# Antibody design against a MoaD/ThiS family protein

The target is a MoaD/ThiS family protein from a Candidatus Bathyarchaeota archaeon.

Target sequence: MELSSGSLSGDPMPIRVRVLLLGTFREASGRGEVELRLSTPKATVADVVGELVRAMGERLRRELIDPLSGTPLPTALILLNGVEINNLEGLETEILDGDTLTLLPVVHGG

Starting Fv, with heavy chain (HC) and light chain (LC) each numbered sequentially: VH: EVQLVESGGGLVQPGGSLRLSCAASGLDLVLYRMSWVRQAPGKGLEWVSVFHFAQPLGNADSVKGRFTISRDNSKNTLYLQMNSLRAEDTAVYYCARNDLPRGMDVWGQGTTVTVSS VL: DIQMTQSPSSLSASVGDRVTITCRASQSISSYLNWYQQKPGKAPKLLIYAASSLQSGVPSRFSGSGSGTDFTLTISSLQPEDFAIYYCQEDYSSSREWTFGPGTKVDIK

This is the structural model for those sequences.
Amino acid sequence: MELSSGSLSGDPMPIRVRVLLLGTFREASGRGEVELRLSTPKATVADVVGELVRAMGERLRRELIDPLSGTPLPTALILLNGVEINNLEGLETEILDGDTLTLLPVVHGG
Amino acid sequence: EVQLVESGGGLVQPGGSLRLSCAASGLDLVLYRMSWVRQAPGKGLEWVSVFHFAQPLGNADSVKGRFTISRDNSKNTLYLQMNSLRAEDTAVYYCARNDLPRGMDVWGQGTTVTVSS
Amino acid sequence: DIQMTQSPSSLSASVGDRVTITCRASQSISSYLNWYQQKPGKAPKLLIYAASSLQSGVPSRFSGSGSGTDFTLTISSLQPEDFAIYYCQEDYSSSREWTFGPGTKVDIK
């Protein structure tokens, strides 16, 4: 099955993003990394997370998406090219072709 | 099978309120951009509001301050709370899934709101 | 705010005709343009996304082209079931106010 959201003729500018899945996200998805191709001129971190979950299945969904909020923010530290997205535009931060997105489980300190 | 079913439309007086629902089956609303789009009788399509994850991303200027989009994750249902309704809000209201990069690829059949004295 | 126009506002054509509908944006929207078909009493149906990509399940007689400000939907051989109104829609704005064109009505002679 294709991981790309675009499949038909004439998709002009795919955005390719490398996603690193660490800790329990690696275990839940069965992979430490995946390349996603989004056949769209514009995408955000939210778009990539949505596509990732749809492609990788329910085990990852349960680990990554908080059931109350419906977002990955309570459960994951999300880095775009090494920079935490809270220091950018959050989930609405633009993804560019060739970017790397890192998903790290939030661990309760204590 | 993927379906969106709107409900909650009806006749309401100017200044009144109404809440529309969009129940999803066969898809997890959490993972998609979801929009409300309306169509006044004999008129074209007008985007109203969009929601993605836990963030209402915006409302059209014509409904700003009066309409609020929200979602109940446990019911897989999108809502549009419409307050201070006016005659020009009379329309069929559709909910639609925005599946990047495919535009609005799944639509409900719509629910009719009539604002009249 | 991006203004969208469509031309013509309506047309009549015979089965088998090649039909061309145009959409123009008030500023460049790159390839962020979608086309929808709406039949009377029904919800819109996505035909084309990203200016030229055919949605799954849409007949190959439909095609889209263009970028920037000028876009075209073409029906290569009009069929009786193609009687409908066709809307273009930009999704270029990162803002929340995506604009539909006013529509083009296609009648079958």
């Amino acid at each position: 099955m294709e991981l790309s959201s675009g499949s038909l003729s004439g998709d002009p500018m795919p955005i390719r993003v490398r996603v690193l899945l660490l800790g329990t996200f690696r275990e839940a998805s069965g992979r430490g990394e995946v390349e996603l191709r989004l056949s769209t001129p514009k995408a955000t971190v939210a778009d990539v997370v949505g596509e990732l979950v749809r492609a990788m299945g329910e085990r990852l969904r349960r680990e990554l998406i908080d059931p109350l909020s419906g977002t990955p923010l309570p459960t994951a530290l999300i880095l775009l090219n090494g920079v935490e997205i809270n220091n950018l535009e959050g989930l609405e931060t633009e993804i560019l072709d060739g970017d790397t997105l890192t998903l790290l489980p939030v661990v309760h300190g204590g | 099978e993927v379906q969106l079913v709107e409900s909650g439309g009806g006749l309401v007086q100017p200044g009144g309120s109404l809440r529309l629902s969009c129940a999803a089956s066969g898809l997890d609303l959490v993972l998609y951009r979801m929009s409300w789009v309306r169509q006044a009788p004999g008129k074209g399509l007008e985007w109203v509001s969009v929601f993605h994850f836990a963030q209402p991303l915006g409302n059209a200027d014509s409904v700003k301050g009066r309409f609020t989009i929200s979602r109940d994750n446990s019911k897989n249902t999108l809502y549009l709370q419409m307050n201070s309704l006016r005659a020009e809000d009379t329309a069929v209201y559709y909910c639609a899934r925005n599946d990047l990069p495919r535009g609005m690829d799944v639509w409900g059949q719509g629910t009719t709101v009539t604002v009249s004295s | 705010d991006i203004q969208m126009t469509q031309s013509p506002s309506s047309l009549s054509a015979s089965v088998g005709d090649r039909v061309t509908i145009t959409c123009r944006a008030s500023q460049s929207i790159s390839s962020y343009l979608n086309w929808y078909q709406q039949k009377p009493g029904k919800a819109p149906k996505l035909l084309i996304y990203a200016a030229s990509s055919l949605q799954s399940g849409v007949p190959s007689r439909f095609s889209g082209s263009g970028s920037g400000t000028d876009f075209t939907l073409t029906i290569s051989s009009l069929q009786p079931e193609d009687f409908a109104i066709y809307y273009c829609q930009e999704d270029y704005s990162s803002s929340r106010e995506w604009t539909f064109g006013p529509g083009t009505k296609v009648d079958i002679k």

All structures and binding effects described here are computed predictions, not measurements.

## 1. HC 31, 32 and 102, LC 92

The first round puts isoleucine in place of HC Leu31, glutamate in place of HC Tyr32, proline in place of HC Arg102 and glutamine in place of LC Tyr92. Leu31 packs against target Val53 and Arg54, and Tyr32 against Arg54. Arg102 hydrogen-bonds to the backbone of target Ser5, and the Tyr92 backbone bonds to target Lys42.

The predicted outcome is a more stable complex, and this design becomes the parent. Ile31 keeps the packing but loses a backbone hydrogen bond to Arg54, while Glu32 forms a salt bridge with that arginine. Pro102 rests on target Thr40 and Pro41, and Gln92 keeps the Lys42 bond. The new charge pair plausibly helps, but the four mutations share the credit.

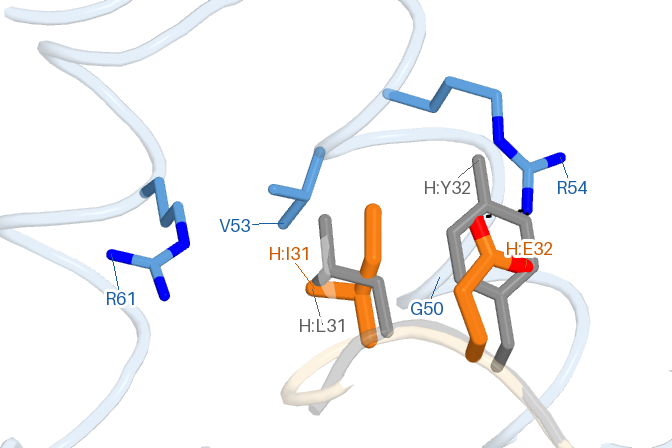
Isoleucine in place of HC Leu31 and glutamate in place of HC Tyr32 near target Val53 and Arg54, with old side chains gray, new ones orange and target residues blue. In every panel, a dashed line is a polar contact in that particular model; a bond that most other predictions lack is treated as absent in the text.

## 2. HC 99, LC 96

Asparagine goes in place of HC Asp99, and valine in place of LC Arg96. Asp99, in CDR-H3, pairs with target Arg54 but lies near the like-charged target Glu51. Arg96 has no lasting target contact.

The pair seems to leave predicted affinity intact, and the parent stays. Asn99 only grazes Arg54, and Val96 makes no lasting contact either. Removing an attraction and a repulsion together may roughly cancel.

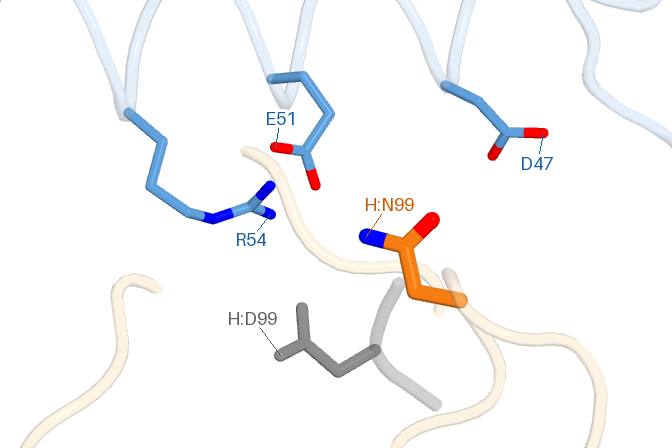
Asparagine in place of HC Asp99, with target Asp47, Glu51 and Arg54.

## 3. HC 31, 32 and 55, LC 95

This round has leucine in place of HC Ile31, tyrosine in place of HC Glu32, arginine in place of HC Gln55 and glycine in place of LC Ser95. Ile31 and Glu32 hold target Val53 and Arg54. Gln55 brushes target Leu91 and Glu92, and Ser95 hydrogen-bonds to Glu92.

Introduced into the binder, these mutations give a severely compromised predicted affinity. No reliable pose emerges. Giving up the Glu32 salt bridge and the Ser95 hydrogen bond could both contribute.

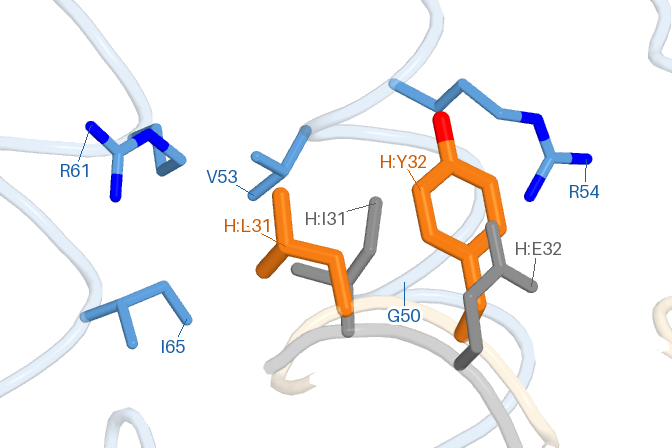
Leucine in place of HC Ile31 and tyrosine in place of HC Glu32, with target Val53, Arg54 and Arg61.

## 4. HC 31

Phenylalanine goes in place of HC Ile31, the CDR-H1 residue lying against target Val53 and Arg54.

On a quick pass, the mutation seems to hurt predicted binding badly. The model cannot place the binder with confidence. An aromatic ring is probably too bulky for this spot against the target helix.

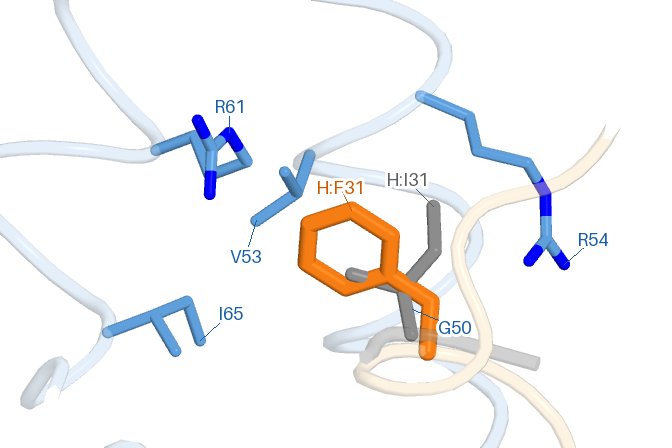
Phenylalanine in place of HC Ile31, with target Gly50, Val53 and Arg54.

## 5. HC 32

The mutation is tryptophan in place of HC Glu32, a salt-bridge partner of target Arg54.

It is expected to weaken binding, and the pose becomes uncertain. Tryptophan can stack on arginine, but the result suggests that a compact, negatively charged partner serves better here.

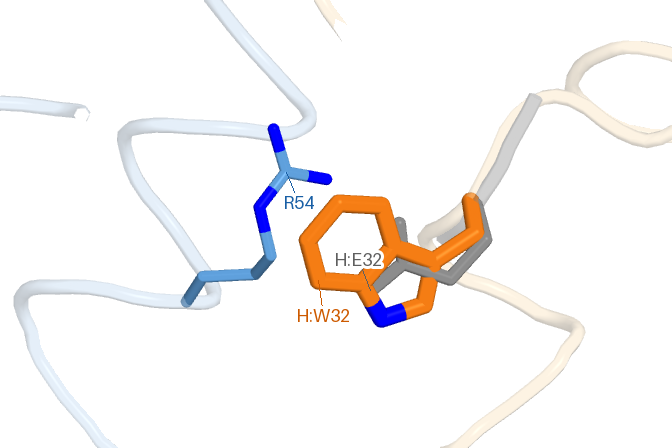
Tryptophan in place of HC Glu32, with target Arg54.

## 6. HC 53 and 100

Tyrosine goes in place of HC Phe53, and methionine in place of HC Leu100. Phe53, in CDR-H2, sits among target Ala46, Val49, Gly50, Ile65, Thr71 and Pro72. Leu100 packs against target Leu38, Thr40, Asp47 and Glu51.

The predicted outcome is a greatly destabilized complex, with no dependable pose. Two packing sites change at once, so this round cannot say which is responsible.

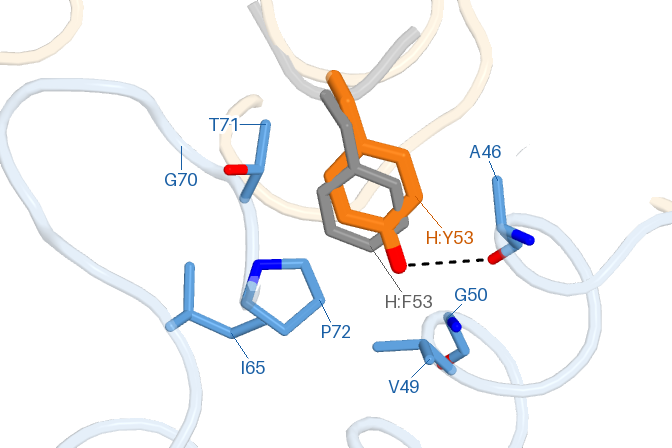
Tyrosine in place of HC Phe53, with target Ala46, Val49, Ile65 and Pro72.

## 7. HC 53

Tyrosine in place of HC Phe53 now comes alone, in the largely nonpolar pocket around target Val49, Ile65 and Pro72.

It seems to diminish predicted affinity sharply, again leaving the pose unresolved. One added hydroxyl is thus enough, probably because the pocket offers it neither room nor a hydrogen-bond partner. The methionine of round 6 remains unjudged.

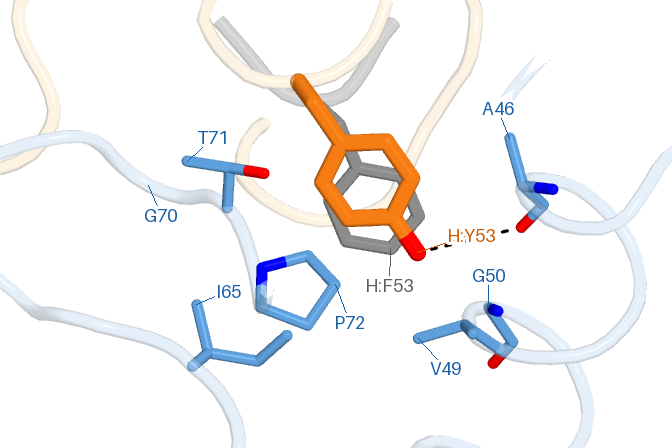
Tyrosine in place of HC Phe53, with target Val49, Gly50, Ile65 and Pro72.

## 8. HC 99

Tyrosine goes in place of HC Asp99, which sits between the attraction of target Arg54 and the repulsion of target Glu51.

Introduced into the binder, it gives an improved predicted affinity, and this design becomes the parent. Tyr99 hydrogen-bonds to Glu51 and packs against Arg54. It apparently satisfies both oppositely charged neighbors, whereas the asparagine of round 2 removed the repulsion but engaged neither well.

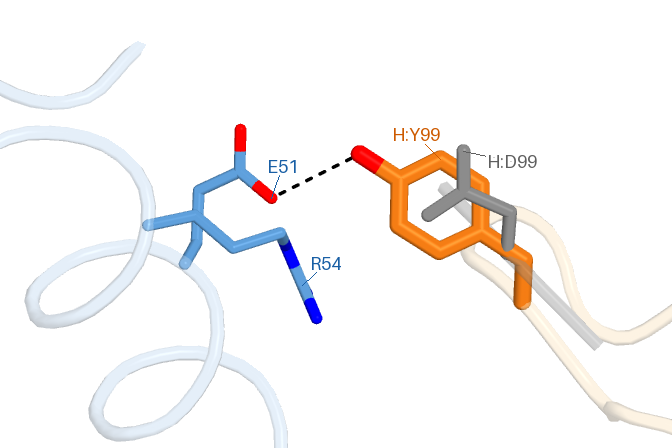
Tyrosine in place of HC Asp99, with target Glu51 and Arg54.

## 9. HC 31 and 99

Leucine goes in place of HC Ile31, which touches target Val53 and Arg54, and aspartate in place of HC Tyr99, which links target Glu51 and Arg54.

At a quick pass, the pair seems to hurt predicted binding greatly. Leu31 touches Val53 and target Arg61 but no longer Arg54, and Asp99 regains both its salt bridge and its repulsion. The contacts of HC Phe53 also shift. The loss exceeds the gain in round 8, suggesting that leucine carries a cost of its own.

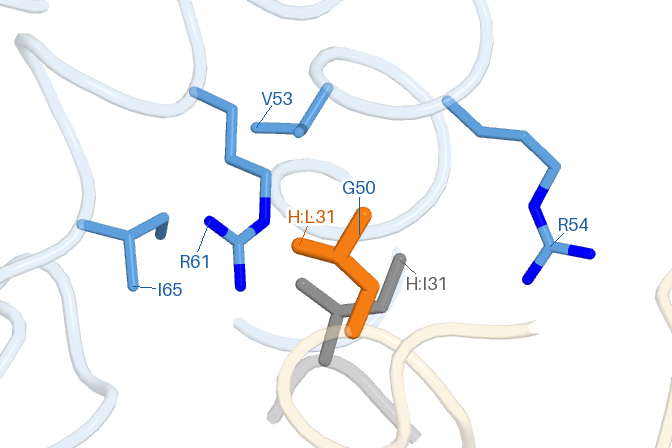
Leucine in place of HC Ile31, with target Val53, Arg54 and Arg61.

## 10. HC 52, 53 and 100, LC 93

Tyrosine goes in place of both HC His52 and HC Phe53, glutamine in place of HC Leu100, and threonine in place of LC Ser93. His52 rests on target Ala46, and Phe53 fills the adjoining pocket. Leu100 touches target Leu38, Thr40 and Asp47, while Ser93 skims target Lys42.

The set is expected to weaken binding severely, and yields no trustworthy pose. Given round 7, Tyr53 could account for this by itself.

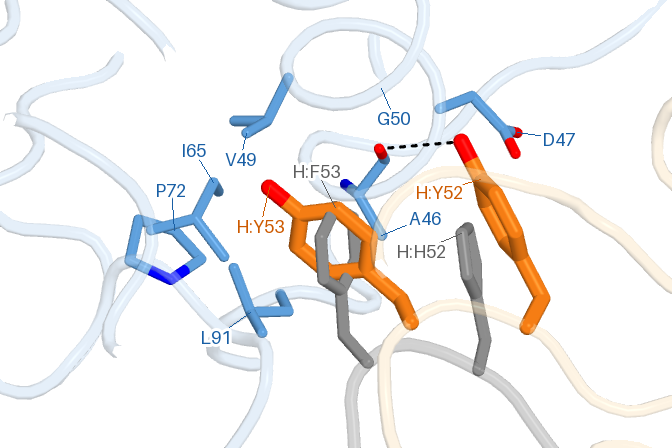
Tyrosine in place of HC His52 and HC Phe53, with target Ala46, Asp47, Val49 and Pro72.

## 11. HC 53 and 99

Leucine goes in place of HC Phe53, and asparagine in place of HC Tyr99. Phe53 contacts target Ala46, Val49, Thr71, Pro72 and Leu91, while Tyr99 engages target Glu51 and Arg54.

The predicted outcome is a far less stable complex. Leu53 reaches only Ala46 and Val49, Asn99 hardly meets Arg54, and the binder shifts on the target. Both smaller side chains probably leave useful surface uncovered.

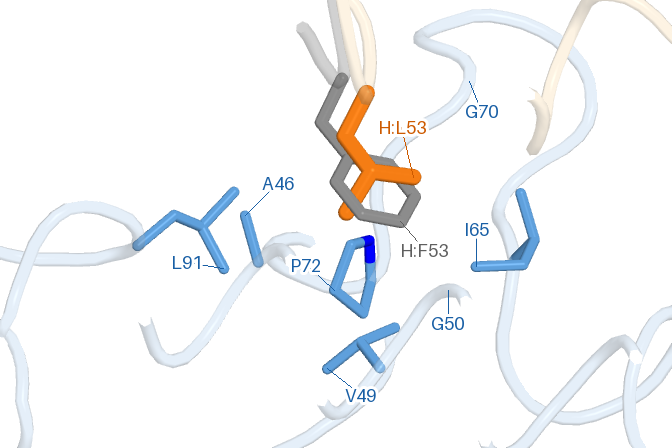
Leucine in place of HC Phe53, with target Ala46, Val49, Pro72 and Leu91.

## 12. HC 53, 54, 57 and 99

Glutamine goes in place of HC Phe53, glutamate in place of HC Ala54, isoleucine in place of HC Leu57 and serine in place of HC Tyr99. Phe53 occupies its pocket, and Ala54 lightly touches the target loop from Ser69 to Thr71. Leu57 lies on target Glu92, and Tyr99 spans target Glu51 and Arg54.

Together they seem to diminish predicted affinity drastically, and no convincing pose is found. Replacing both aromatic residues with smaller polar ones is a likely cause, though no mutation is isolated.

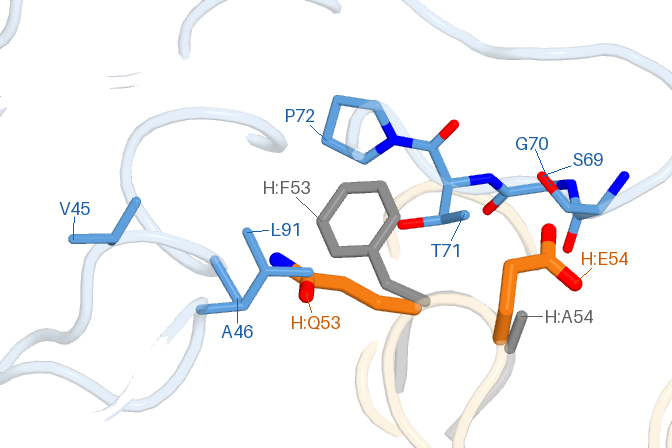
Glutamine in place of HC Phe53 and glutamate in place of HC Ala54, laid onto the parent's pose near target Ala46, Gly70, Thr71 and Pro72.

## 13. HC 52

Tyrosine goes in place of HC His52, which packs against target Ala46.

Introduced alone, it gives a heavily compromised predicted affinity. Tyr52 keeps the packing and even adds a hydrogen bond to the Ala46 backbone, so the contacts do not explain the loss. The larger ring may fit poorly.

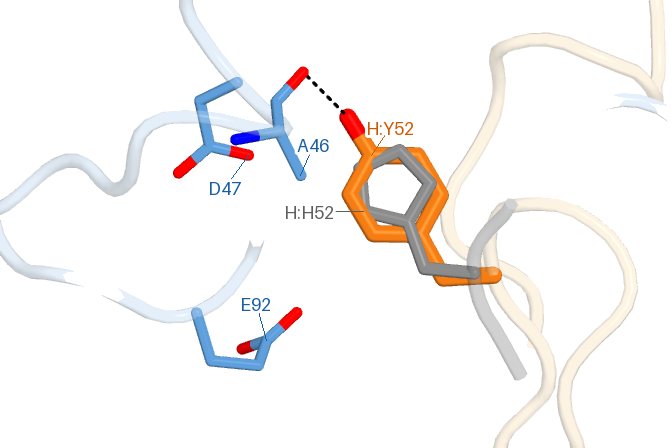
Tyrosine in place of HC His52, with target Ala46, Asp47 and Glu92.

## 14. HC 52 and 57, LC 49 and 94

This round puts phenylalanine in place of HC His52, tyrosine in place of HC Leu57, histidine in place of LC Tyr49 and aspartate in place of LC Ser94. His52 and Leu57 pack on target Ala46 and Glu92 respectively. Tyr49 grazes target Ser39, and Ser94 grazes target Lys42 and Glu92.

On a quick pass, the set seems to hurt predicted binding substantially. Phe52 adds contact with target Asp47, Asp94 pairs with Lys42, and the other two keep their partners. These contacts give no clear cause, although a larger ring at HC 52 echoes round 13.

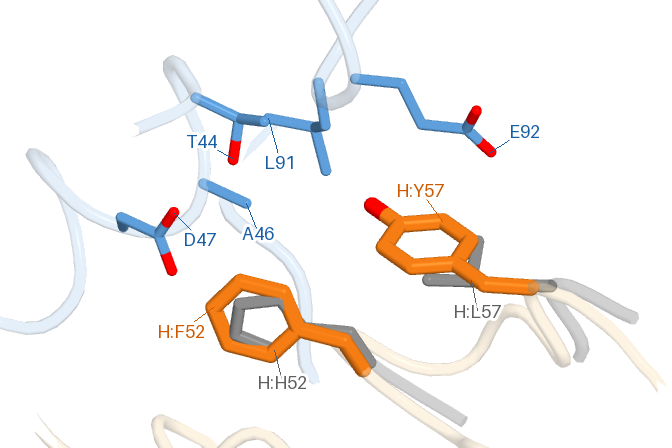
Phenylalanine in place of HC His52 and tyrosine in place of HC Leu57, with target Ala46, Asp47 and Glu92.

## 15. LC 31 and 94

Valine goes in place of LC Ser31, which has no stable target contact, and aspartate in place of LC Ser94, at the edge of target Lys42 and Glu92.

The pair is expected to improve binding, and becomes part of the parent. Val31 packs on target Pro41, Asp94 forms a salt bridge with Lys42, and LC Ala50 gains contact with target Met13. Nonpolar cover for the proline and a countercharge for the lysine could each help, but their shares are unknown.

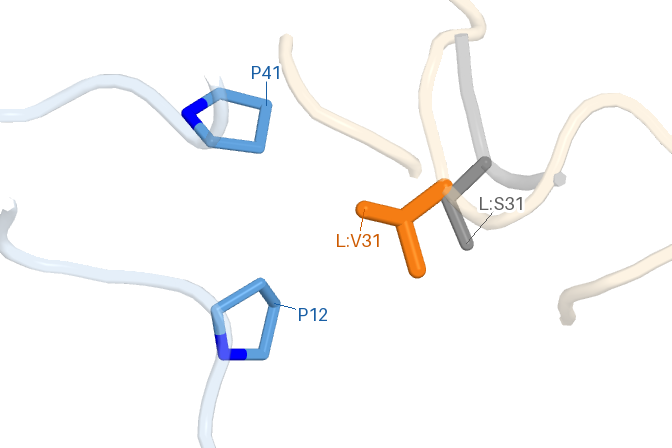
Valine in place of LC Ser31, with target Pro12 and Pro41.

## 16. HC 31

Threonine goes in place of HC Ile31, against target Val53 and Arg54.

The predicted outcome is strong destabilization of the complex. Thr31 touches target Gly50 and Val53 but loses Arg54. Threonine branches like isoleucine but is shorter and polar, so with the leucine and phenylalanine results, this suggests that size, shape and nonpolar character all matter.

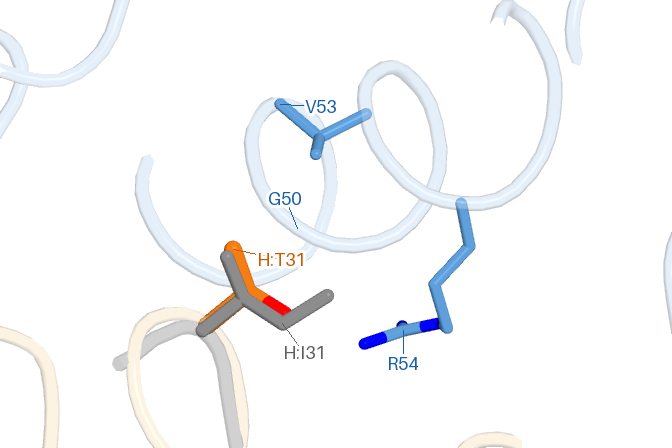
Threonine in place of HC Ile31, with target Gly50, Val53 and Arg54.

## 17. HC 100, LC 94

Tyrosine goes in place of HC Leu100, which contacts target Leu38, Thr40 and Asp47, and lysine in place of LC Asp94, the partner of target Lys42.

The pair seems to diminish predicted affinity. Tyr100 trades the Asp47 contact for packing and a hydrogen bond with target Glu51, while Lys94 finds no steady partner. The lost salt bridge is a plausible cause, but the tyrosine may contribute.

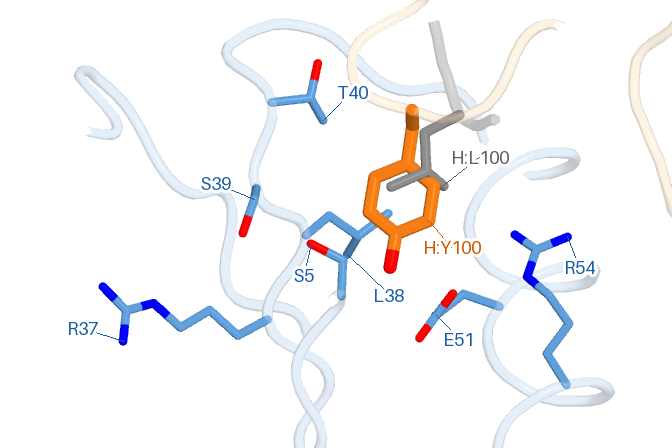
Tyrosine in place of HC Leu100, with target Leu38, Thr40 and Glu51.

## 18. HC 31 and 99

Leucine in place of HC Ile31 and aspartate in place of HC Tyr99 recur, now in the round 15 parent. Both old residues touch target Arg54, with Ile31 also on target Val53 and Tyr99 on target Glu51.

Introduced here, the pair gives a greatly compromised predicted affinity. Leu31 keeps only Val53, Asp99 makes no persistent contact, and LC Val31 loses target Pro41. The light-chain mutations apparently cannot make up for a looser hold around Arg54.

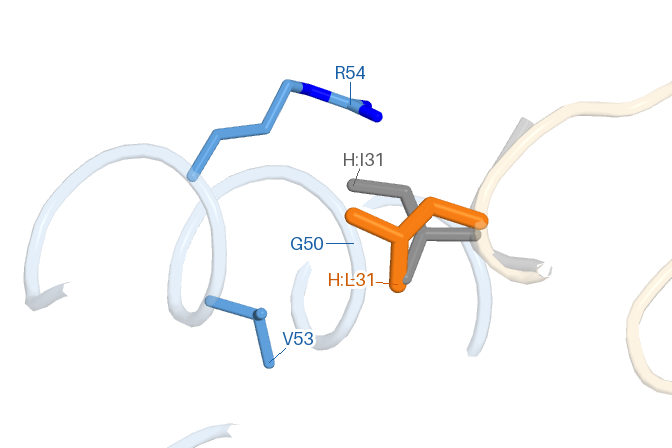
Leucine in place of HC Ile31, with target Gly50, Val53 and Arg54.

## The best design and what the target wants

The best design comes from round 15. It has a confidently modeled interface and is predicted to bind far better than the start, carrying HC Ile31, Glu32, Tyr99 and Pro102 with LC Val31, Gln92 and Asp94.

Final sequence: VH: EVQLVESGGGLVQPGGSLRLSCAASGLDLVIERMSWVRQAPGKGLEWVSVFHFAQPLGNADSVKGRFTISRDNSKNTLYLQMNSLRAEDTAVYYCARNYLPPGMDVWGQGTTVTVSS VL: DIQMTQSPSSLSASVGDRVTITCRASQSISVYLNWYQQKPGKAPKLLIYAASSLQSGVPSRFSGSGSGTDFTLTISSLQPEDFAIYYCQEDQSDSREWTFGPGTKVDIK

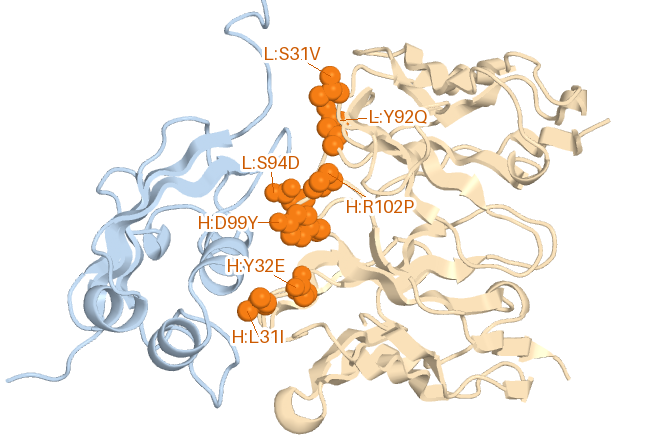
The whole final complex, with the target pale blue, the binder pale orange and side chains that differ from the start as orange spheres.

Around target Glu51, Val53 and Arg54, the predictions favor isoleucine at HC 31, glutamate at HC 32 and tyrosine at HC 99. In the pocket bounded by target Ala46, Val49, Ile65 and Pro72, they favor phenylalanine at HC 53, with the compact HC His52 alongside. At target Pro41 and Lys42, they favor a small nonpolar residue at LC 31 and an acidic one at LC 94, though these improved the design only as a pair.

HC Leu100 is worth keeping against target Leu38 and Thr40, although it was never varied alone. The salt bridges from HC Asp28 to target Arg61 and from HC Arg33 to target Asp47 are present in both the starting and final designs, but untested.

The predictions disfavor a hydroxyl on the HC 53 ring, larger rings at HC 52, bulky or polar residues at HC 31, tryptophan at HC 32 and aspartate at HC 99 beside target Glu51. They favor a close fit over extra contacts, since even a variant that gains a hydrogen bond can fare much worse.